# Fitting an antibody to a BrnT family toxin

This site on a bacterial BrnT family toxin mixes leucines and aromatic rings with charged side chains and exposed backbone. An antibody Fv must cover the greasy parts while finding partners for the polar groups it hides from water. Every structure described here is computed rather than measured, as is every gain, loss or tie.

Target: MYKLKFEWDERKARVNEQKHGVSFTEAETVFYDENARLLYDAEHSSEEDRYIMLGMSDSLLLLVVCHVYKEDEETIRIFSARRANKREQQQYKSFLL

Starting Fv: VH: EVQLVQSGAEVKKPGESLKISCKGSGYTFTRYHIGWVRQMPGKGLEWMGIISPYSGNTRYSPSFQGQVTISADKSITTAYLQWSSLKASDTAMYYCARLGHIRFLRFDHWGQGTLVTVSS VL: DIVMTQTPLSSPVTLGQPASISCRSSQSLSNGFGPSGLYWLQQRPGQPPRLLIYEVSKRASGVPDRFSGSGAGTDFTLKISRVEAEDVGVYYCMQRLQFPYTFGGGTKVEIK

Structure prediction before any mutation:
């Protein structure tokens, strides 16, 4: 088992939790969901490659976690997290094994 | 380094059973789905199905549902493709592929292929 | 099932000249955040397939920058800016947006 490294701006984490009801501590648990789907965020990848992890948290919430990978490719910077909408829930279910 | 090593070529007669293998190494086997792809002589590629080695759950493309069995043994990091009764139309090259992990989209790897020949 | 249609079936090309391969899907390839799930594979003679391009336009590790992918919606393109002898083979588009995953029919690139 490997351990991923996570970082974030604490002010952004606080604002995100107030706005979406999701802590970044919970959001990082999504990266350990074997059924999570990594999605490239083409619309928001102008200056850096941005990604979305669509996956289940330890609290059994399906989340959309926006992130980037640092130069070492082992450190993940989270900058937003929210609950999945209806279409995203259906997308997650369609990939399940 | 990531490797997928497939079992050797097979020459079979119609009606015989067969189980071919794909052994993964150089990575955590249970983190990646394994797929099987058929290439009939002189033809293109077709997905047959995929498996999660962690759960053992499978999905088959419609034309292969009920025609083959895909399985995995995570204790020896090996996936399998199996026929209970071969047909001449099963003559083809069969590839296993490690599907890119959902966190590492660019890490797809392919086995070297297993040629299966089914003839009277 | 998403049907993938490739053109041309065969692309004879003079060394050093560009090649362009088209792939059309029967429905839009979007992950909800942009074009997604379109992959390009290369199969050299006598070899297994290898990944060239993932997620429409991202080059796989070790793939030269003369290969580029583009597209959105239902229309996708692989370009080779200057064809080299080692580029001979069959190229396949593939969608991994939804199961069952499906391939295009293939495009043979050969030196004329």
């Amino acid at each position: 088992m490997y351990k991923l490294k996570f970082e974030w701006d604490e002010r952004k984490a606080r604002v995100n939790e107030q706005k979406h009801g999701v802590s970044f501590t919970e959001a990082e648990t999504v990266f350990y969901d074997e059924n999570a789907r990594l999605l490239y965020d083409a619309e928001h990848s102008s200056e850096e490659d941005r990604y979305i992890m669509l996956g289940m948290s330890d609290s059994l919430l399906l989340l959309v976690v926006c992130h980037v990978y640092k130069e070492d490719e082992e450190t993940i910077r989270i900058f937003s997290a929210r609950r999945a909408n209806k279409r995203e829930q259906q997308q997650y279910k369609s990939f399940l094994l | 380094e990531v490797q997928l090593v497939q079992s050797g070529a097979e020459v079979k007669k119609p009606g015989e059973s067969l189980k071919i293998s794909c052994k993964g190494s150089g990575y955590t086997f249970t983190r990646y789905h394994i797929g099987w792809v058929r290439q009939m002589p002189g033809k293109g590629l077709e997905w047959m199905g995929i498996i999660s080695p962690y759960s053992g759950n499978t999905r088959y493309s419609p034309s292969f549902q009920g025609q083959v069995t895909i399985s995995a043994d995570k204790s020896i990091t090996t996936a399998y493709l199996q026929w209970s009764s071969l047909k001449a139309s099963d003559t083809a090259m069969y590839y296993c592929a490690r599907l890119g992990h959902i966190r590492f989209l660019r890490f797809d790897h392919w086995g070297q292929g297993t040629l299966v020949t089914v003839s009277s | 099932d998403i049907v993938m249609t490739q053109t041309p079936l065969s692309s004879p090309v003079t060394l050093g000249q560009p090649a362009s391969i088209s792939c059309r899907s029967s429905q839009s390839l979007s992950n909800g955040f942009g074009p997604s799930g379109l992959y390009w594979l290369q199969q050299r003679p006598g070899q297994p397939p290898r990944l060239l391009i993932y997620e429409v336009s991202k080059r796989a590790s070790g793939v030269p920058d003369r290969f580029s992918g583009s597209g959105a919606g239902t229309d996708f393109t692989l370009k080779i800016s200057r064809v080299e002898a080692e580029d001979v083979g069959v190229y396949y588009c593939m969608q991994r947006l939804q199961f069952p995953y499906t391939f295009g029919g293939g495009t043979k690139v050969e030196i004329k």

Numbering is sequential along each chain. Antibody residues are marked heavy-chain or light-chain, and the starting Fv is the first lead.

## 1. Heavy-chain Ser52→Phe and light-chain Tyr101→Ile

Heavy-chain Ser52 rests against target Leu97, and light-chain Tyr101 grazes target Phe95. What happens when both become more hydrophobic?

Predicted binding is weaker, and the lead stands. No reliable pose emerges, so crowding by the new ring is only a possibility.

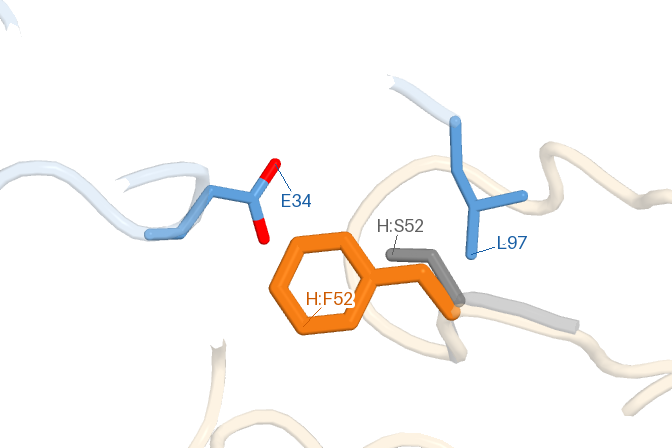
Heavy-chain Ser52→Phe is overlaid on the earlier pose near target Glu34 and Leu97, with the old side chain gray, the new one orange and target residues blue. Dashes in these pictures mark polar contacts in a single prediction; a bond that most other predictions lack is treated as absent in the text.

## 2. Heavy-chain Ile50→Tyr and Arg103→Phe

Heavy-chain Ile50 contacts target Leu97, while heavy-chain Arg103 brushes target Leu38 and Tyr69. How do two aromatic replacements fare?

The pair is predicted to be strongly deleterious. Its contacts are uncertain, and either added bulk or lost charge could be responsible.

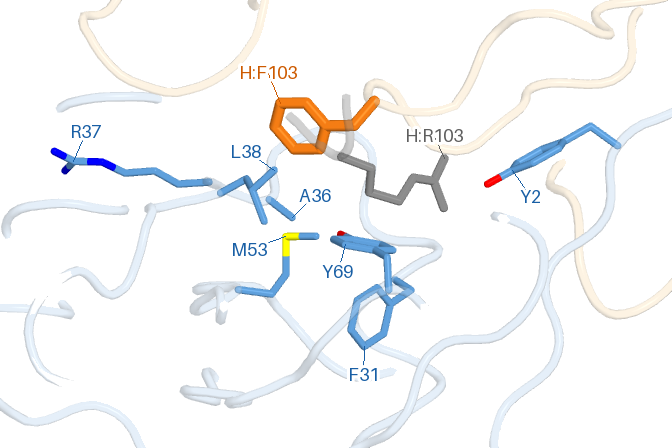
Heavy-chain Arg103→Phe is shown with target residues including Leu38 and Tyr69.

## 3. Heavy-chain Arg59→Met and Leu105→Tyr

Heavy-chain Arg59 hydrogen-bonds to the target's Ser94 backbone and touches its Leu97. Heavy-chain Leu105 meets target Leu38 and Tyr51. What follows from replacing both?

The modelled interaction gets much weaker, with no dependable pose. Methionine cannot supply arginine's hydrogen bond, though the larger tyrosine may also contribute.

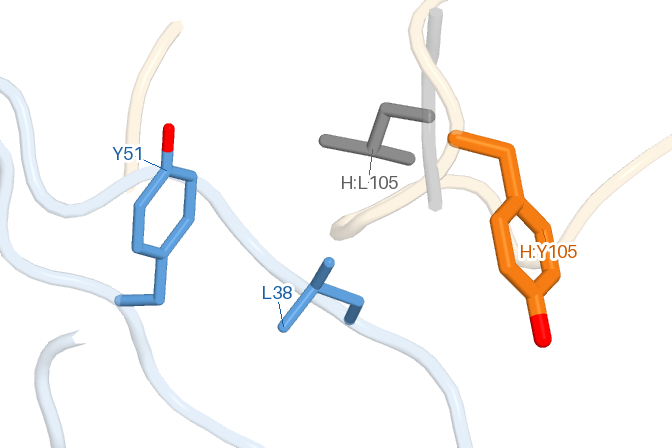
Heavy-chain Leu105→Tyr is overlaid on the earlier pose beside target Leu38 and Tyr51.

## 4. Heavy-chain Arg31→Val

This CDR-H1 arginine lies against target Tyr2. What does a short, branched substitute do?

Predicted binding is sharply reduced. The variant cannot be placed with confidence, but arginine's reach or charge, both useful beside an aromatic ring, may be needed.

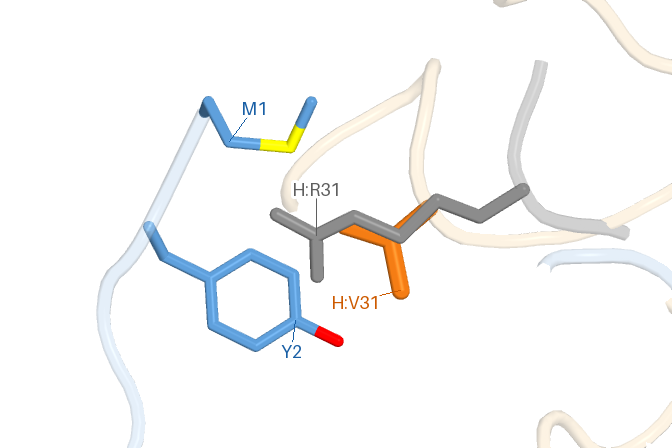
Heavy-chain Arg31→Val is shown with target Met1 and Tyr2.

## 5. Heavy-chain Asn57→Tyr and light-chain Pro35→Phe

Heavy-chain Asn57 touches target Leu97 and hydrogen-bonds to its backbone, while light-chain Pro35 skims target Ala42. Do larger rings suit these positions?

Together they are predicted to be very harmful. The pose is unresolved, and a lost hydrogen bond or crowding at either site is plausible.

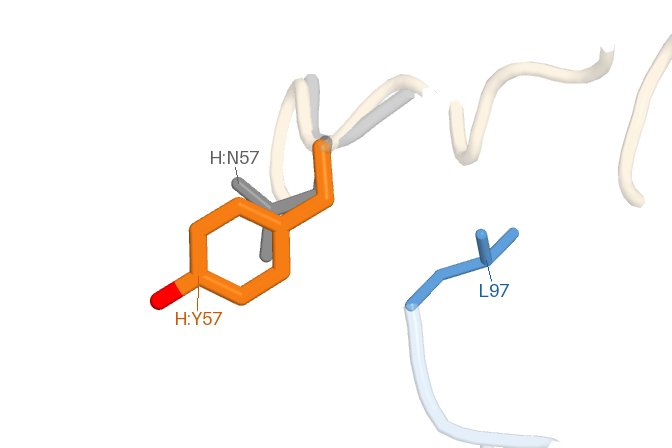
Heavy-chain Asn57→Tyr is overlaid on the earlier pose beside target Leu97.

## 6. Heavy-chain Arg59→Tyr

Here the arginine that engages the target's Ser94 backbone and Leu97 changes alone. How does tyrosine compare?

Predicted binding is far weaker, and no trustworthy pose results. Both variants lacking this arginine fare badly, suggesting that the target's C-terminal end favors a long, positive hydrogen-bond donor.

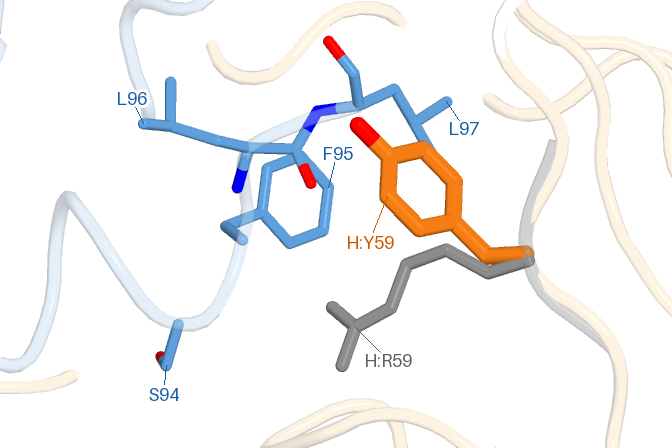
Heavy-chain Arg59→Tyr is overlaid on the earlier pose near target Ser94, Phe95, Leu96 and Leu97.

## 7. Heavy-chain Ile50→Val

This CDR-H2 isoleucine sits against target Leu97. Does removing one carbon matter?

The mutation is predicted to be deleterious, so the starting Fv remains the current lead. Valine's contacts are unclear, but it may leave a gap that isoleucine fills.

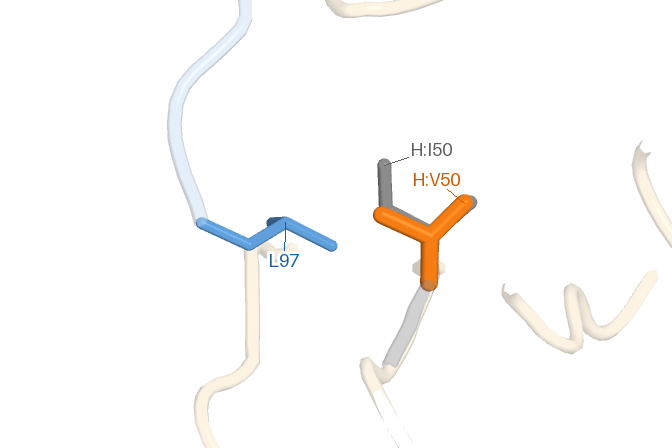
Heavy-chain Ile50→Val is overlaid on the earlier pose beside target Leu97.

## 8. Heavy-chain Tyr54→Lys and Leu99→Tyr

Heavy-chain Tyr54 leans on target Glu34, while heavy-chain Leu99 has no lasting target contact. What does this pair do?

The modelled interaction gets stronger, and the variant becomes the current lead. The lysine still meets target Glu34, and the new tyrosine makes no steady contact. Heavy-chain Ser52 and His33 gain hydrogen bonds to target Glu34 and Asn35, respectively, although bonds to the target's Leu97 and Tyr40 backbone disappear. Positive charge near glutamate may help, or tyrosine may reshape CDR-H3.

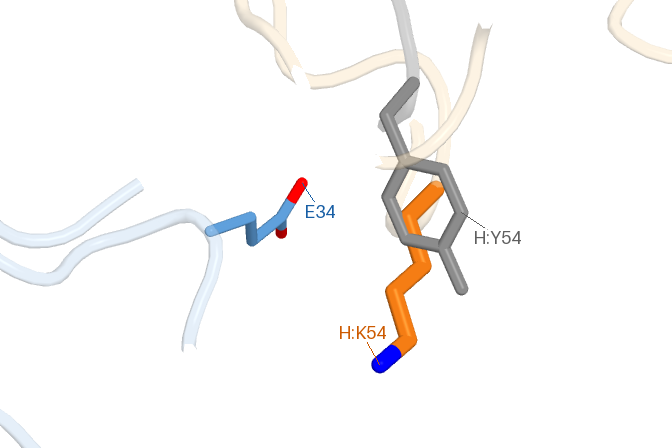
Heavy-chain Tyr54→Lys is shown with target Glu34.

## 9. Light-chain Pro35→Gly

In the current lead, this CDR-L1 proline makes no consistent target contact. What comes of freeing its backbone?

Predicted binding is improved, and the mutation is carried forward. Glycine only brushes target Tyr40 and Ala42. However, light-chain Asn31 regains its bond to the target's Tyr40 backbone, and light-chain Phe33 gains a backbone bond with target Glu43 and contact with target Val64. Flexibility probably lets these neighbors settle.

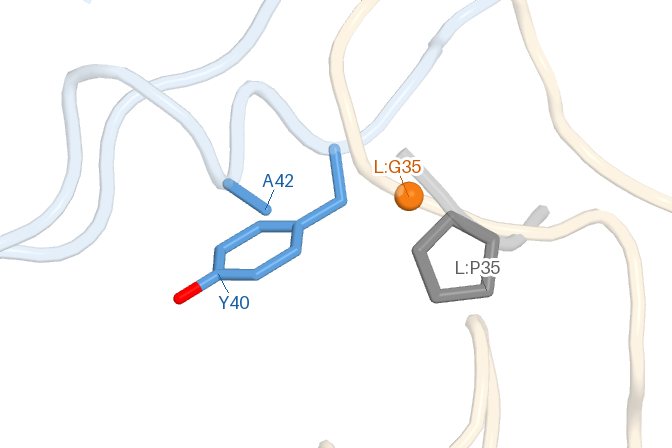
Light-chain Pro35→Gly is shown with target Tyr40 and Ala42.

## 10. Heavy-chain Ile102→Met and light-chain Asn31→Pro

Heavy-chain Ile102 contacts target Tyr2 and Leu4. Light-chain Asn31 touches the target's Leu39 and bonds to its Tyr40 backbone. How does the double mutation fare?

It is predicted to be harmful and is dropped. Methionine shifts to target Phe31 and Met53, and proline to target Arg87 and Gln91. Light-chain Phe33 loses a backbone bond with target Ala42. Proline's inability to donate hydrogen bonds may matter, but its effect is not isolated.

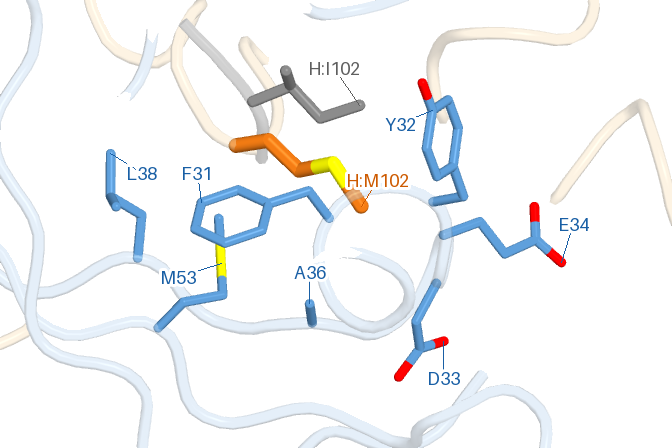
Heavy-chain Ile102→Met is shown with target residues including Phe31 and Met53.

## 11. Light-chain Gly37→Leu and Phe99→Tyr

Light-chain Gly37 lacks a steady target partner, and light-chain Phe99 rests on target Phe95. What results from adding a side chain and a hydroxyl?

Predicted binding is stronger, and both mutations join the current lead. Leucine reaches target Leu39, tyrosine stays on target Phe95, and light-chain Tyr54 settles against target Tyr51. Extra hydrophobic burial is a likely reason, though neither mutation earns the credit alone.

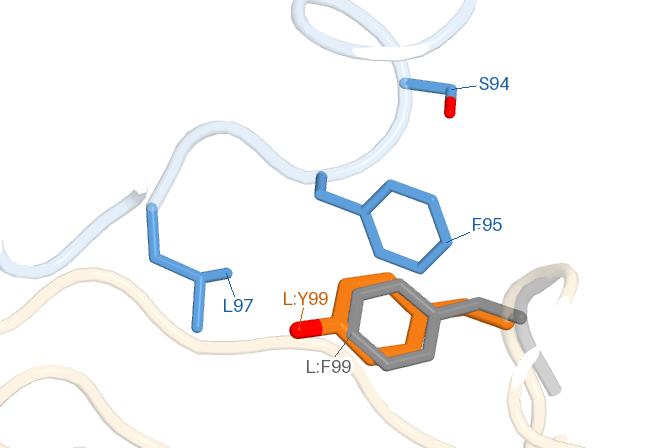
Light-chain Phe99→Tyr is shown with target Ser94, Phe95 and Leu97.

## 12. Heavy-chain Leu105→Ile

This CDR-H3 leucine now contacts target Leu38. Does moving its branch point matter?

The mutation is predicted to be neutral and is not kept. Isoleucine touches target Leu38, Tyr51 and Tyr69, but the wider contact brings no clear gain, perhaps because the isomers bury similar area.

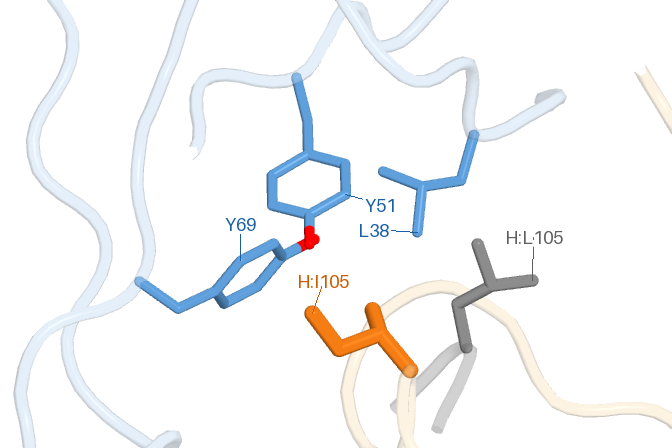
Heavy-chain Leu105→Ile is shown with target Leu38, Tyr51 and Tyr69.

## 13. Heavy-chain Lys54→Asn and light-chain Arg96→Asp

Heavy-chain Lys54 meets target Glu34, and light-chain Arg96 bonds through its backbone to target Arg37. What happens when one charge is removed and the other reversed?

Predicted binding is essentially unchanged, so the current lead stays. Aspartate keeps the backbone bond and adds a salt bridge with target Arg37. Asparagine scarcely reaches target Glu34, and heavy-chain His33 loses target Asn35. These effects may cancel.

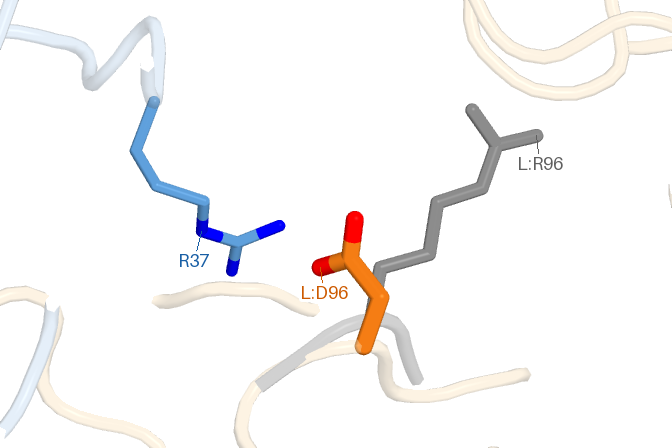
Light-chain Arg96→Asp is shown with target Arg37.

## 14. Heavy-chain His101→Val and light-chain Glu55→Trp

Heavy-chain His101 bonds to the target's Ala36 backbone. Light-chain Glu55 touches target Leu39 and Tyr40, bonding to the latter's backbone. How do hydrophobic substitutes compare?

The pair is predicted to be harmless but is not adopted. Valine makes no steady contact, while tryptophan spreads over target Leu38, Leu39, Tyr40 and Tyr51. Broader packing may offset the missing hydrogen bonds.

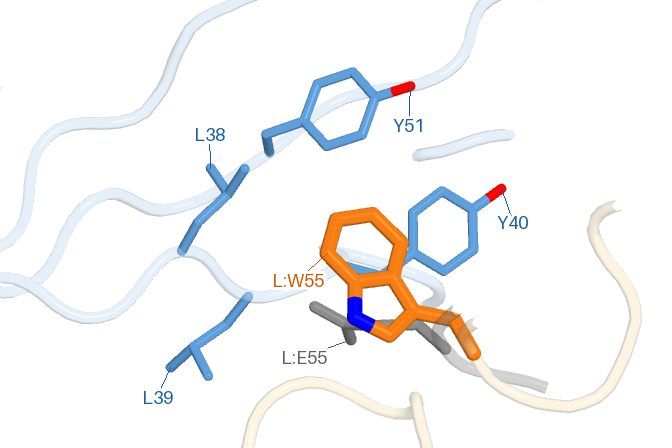
Light-chain Glu55→Trp is shown with target Leu38, Leu39, Tyr40 and Tyr51.

## 15. Light-chain Phe33→Gly and Tyr101→Val

Light-chain Phe33 nestles among target Leu39, Ile52 and Val64, pairing its backbone with target Ala42 and Glu43. Light-chain Tyr101 bonds to target Arg37 and touches target Phe95. What does shrinking both do?

The modelled interaction gets far weaker, and the variant is set aside. Glycine merely grazes target Tyr40 through Glu43, and valine has no stable partner. An emptied hydrophobic patch and lost hydrogen bonds could each contribute.

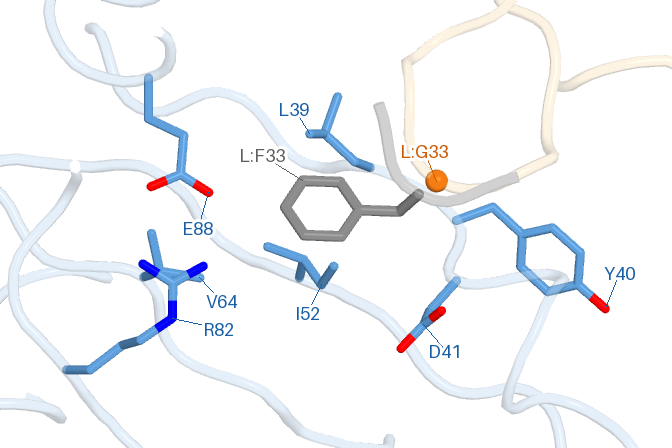
Light-chain Phe33→Gly is shown with target residues including Leu39, Ile52 and Val64.

## 16. Heavy-chain Phe104→Pro

This CDR-H3 phenylalanine lightly touches target Glu73. How does a compact, rigid residue fare?

Proline is predicted to be beneficial and is kept. It fits against target Leu38, Tyr51 and Tyr69, although neighboring residues lose some contacts. It probably favors a loop shape that suits this hydrophobic patch.

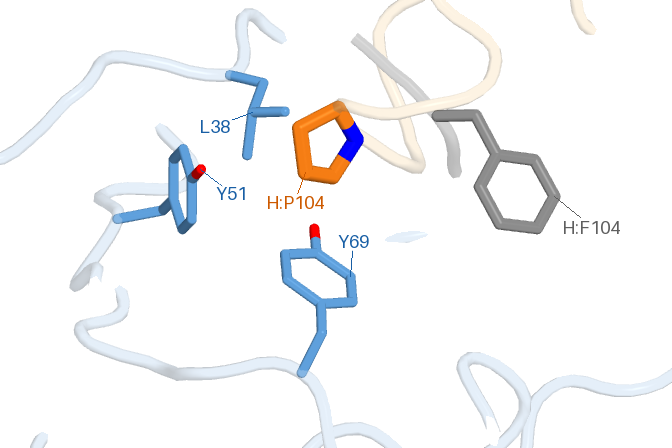
Heavy-chain Phe104→Pro is shown near target Leu38, Tyr51 and Tyr69, with the earlier antibody overlaid on the new pose.

## What this target wants

Variant 16 is the best overall, with predicted binding far stronger than the start's. It carries heavy-chain Tyr54→Lys, Leu99→Tyr and Phe104→Pro, and light-chain Pro35→Gly, Gly37→Leu and Phe99→Tyr.

Final Fv: VH: EVQLVQSGAEVKKPGESLKISCKGSGYTFTRYHIGWVRQMPGKGLEWMGIISPKSGNTRYSPSFQGQVTISADKSITTAYLQWSSLKASDTAMYYCARYGHIRPLRFDHWGQGTLVTVSS VL: DIVMTQTPLSSPVTLGQPASISCRSSQSLSNGFGGSLLYWLQQRPGQPPRLLIYEVSKRASGVPDRFSGSGAGTDFTLKISRVEAEDVGVYYCMQRLQYPYTFGGGTKVEIK

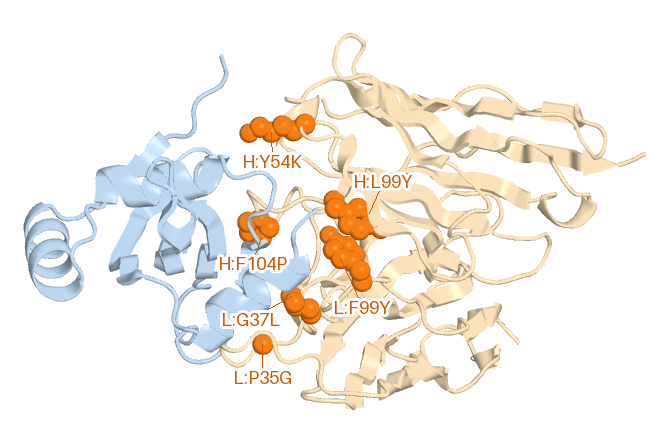
The final complex shows the target in pale blue, the antibody in pale orange and side chains that differ from the start as orange spheres.

The predictions favor hydrophobic cover on the target's strands: light-chain Phe33 and Leu37 around target Leu39, and compact heavy-chain Pro104 against target Leu38, Tyr51 and Tyr69. Around target Leu97, they favor aliphatic heavy-chain Ile50, with heavy-chain Asn57 and Arg59 donating hydrogen bonds to the target backbone.

The favored design also keeps long, positive heavy-chain Arg31 beside target Tyr32, and polar heavy-chain His33, Ser52 and Lys54 around target Glu34. Flexible light-chain Gly35 accompanies light-chain Asn31 as it bonds to the target's Tyr40 backbone, while light-chain Tyr99 and Tyr101 engage target Phe95 and Arg37.

The predictions disfavor valine at heavy-chain positions 31 and 50, and tyrosine at heavy-chain position 59. Paired mutations argue more tentatively against new rings around target Leu97, proline at light-chain position 31, and stripping the rings from light-chain positions 33 and 101. Added contacts alone do not guarantee stronger predicted binding.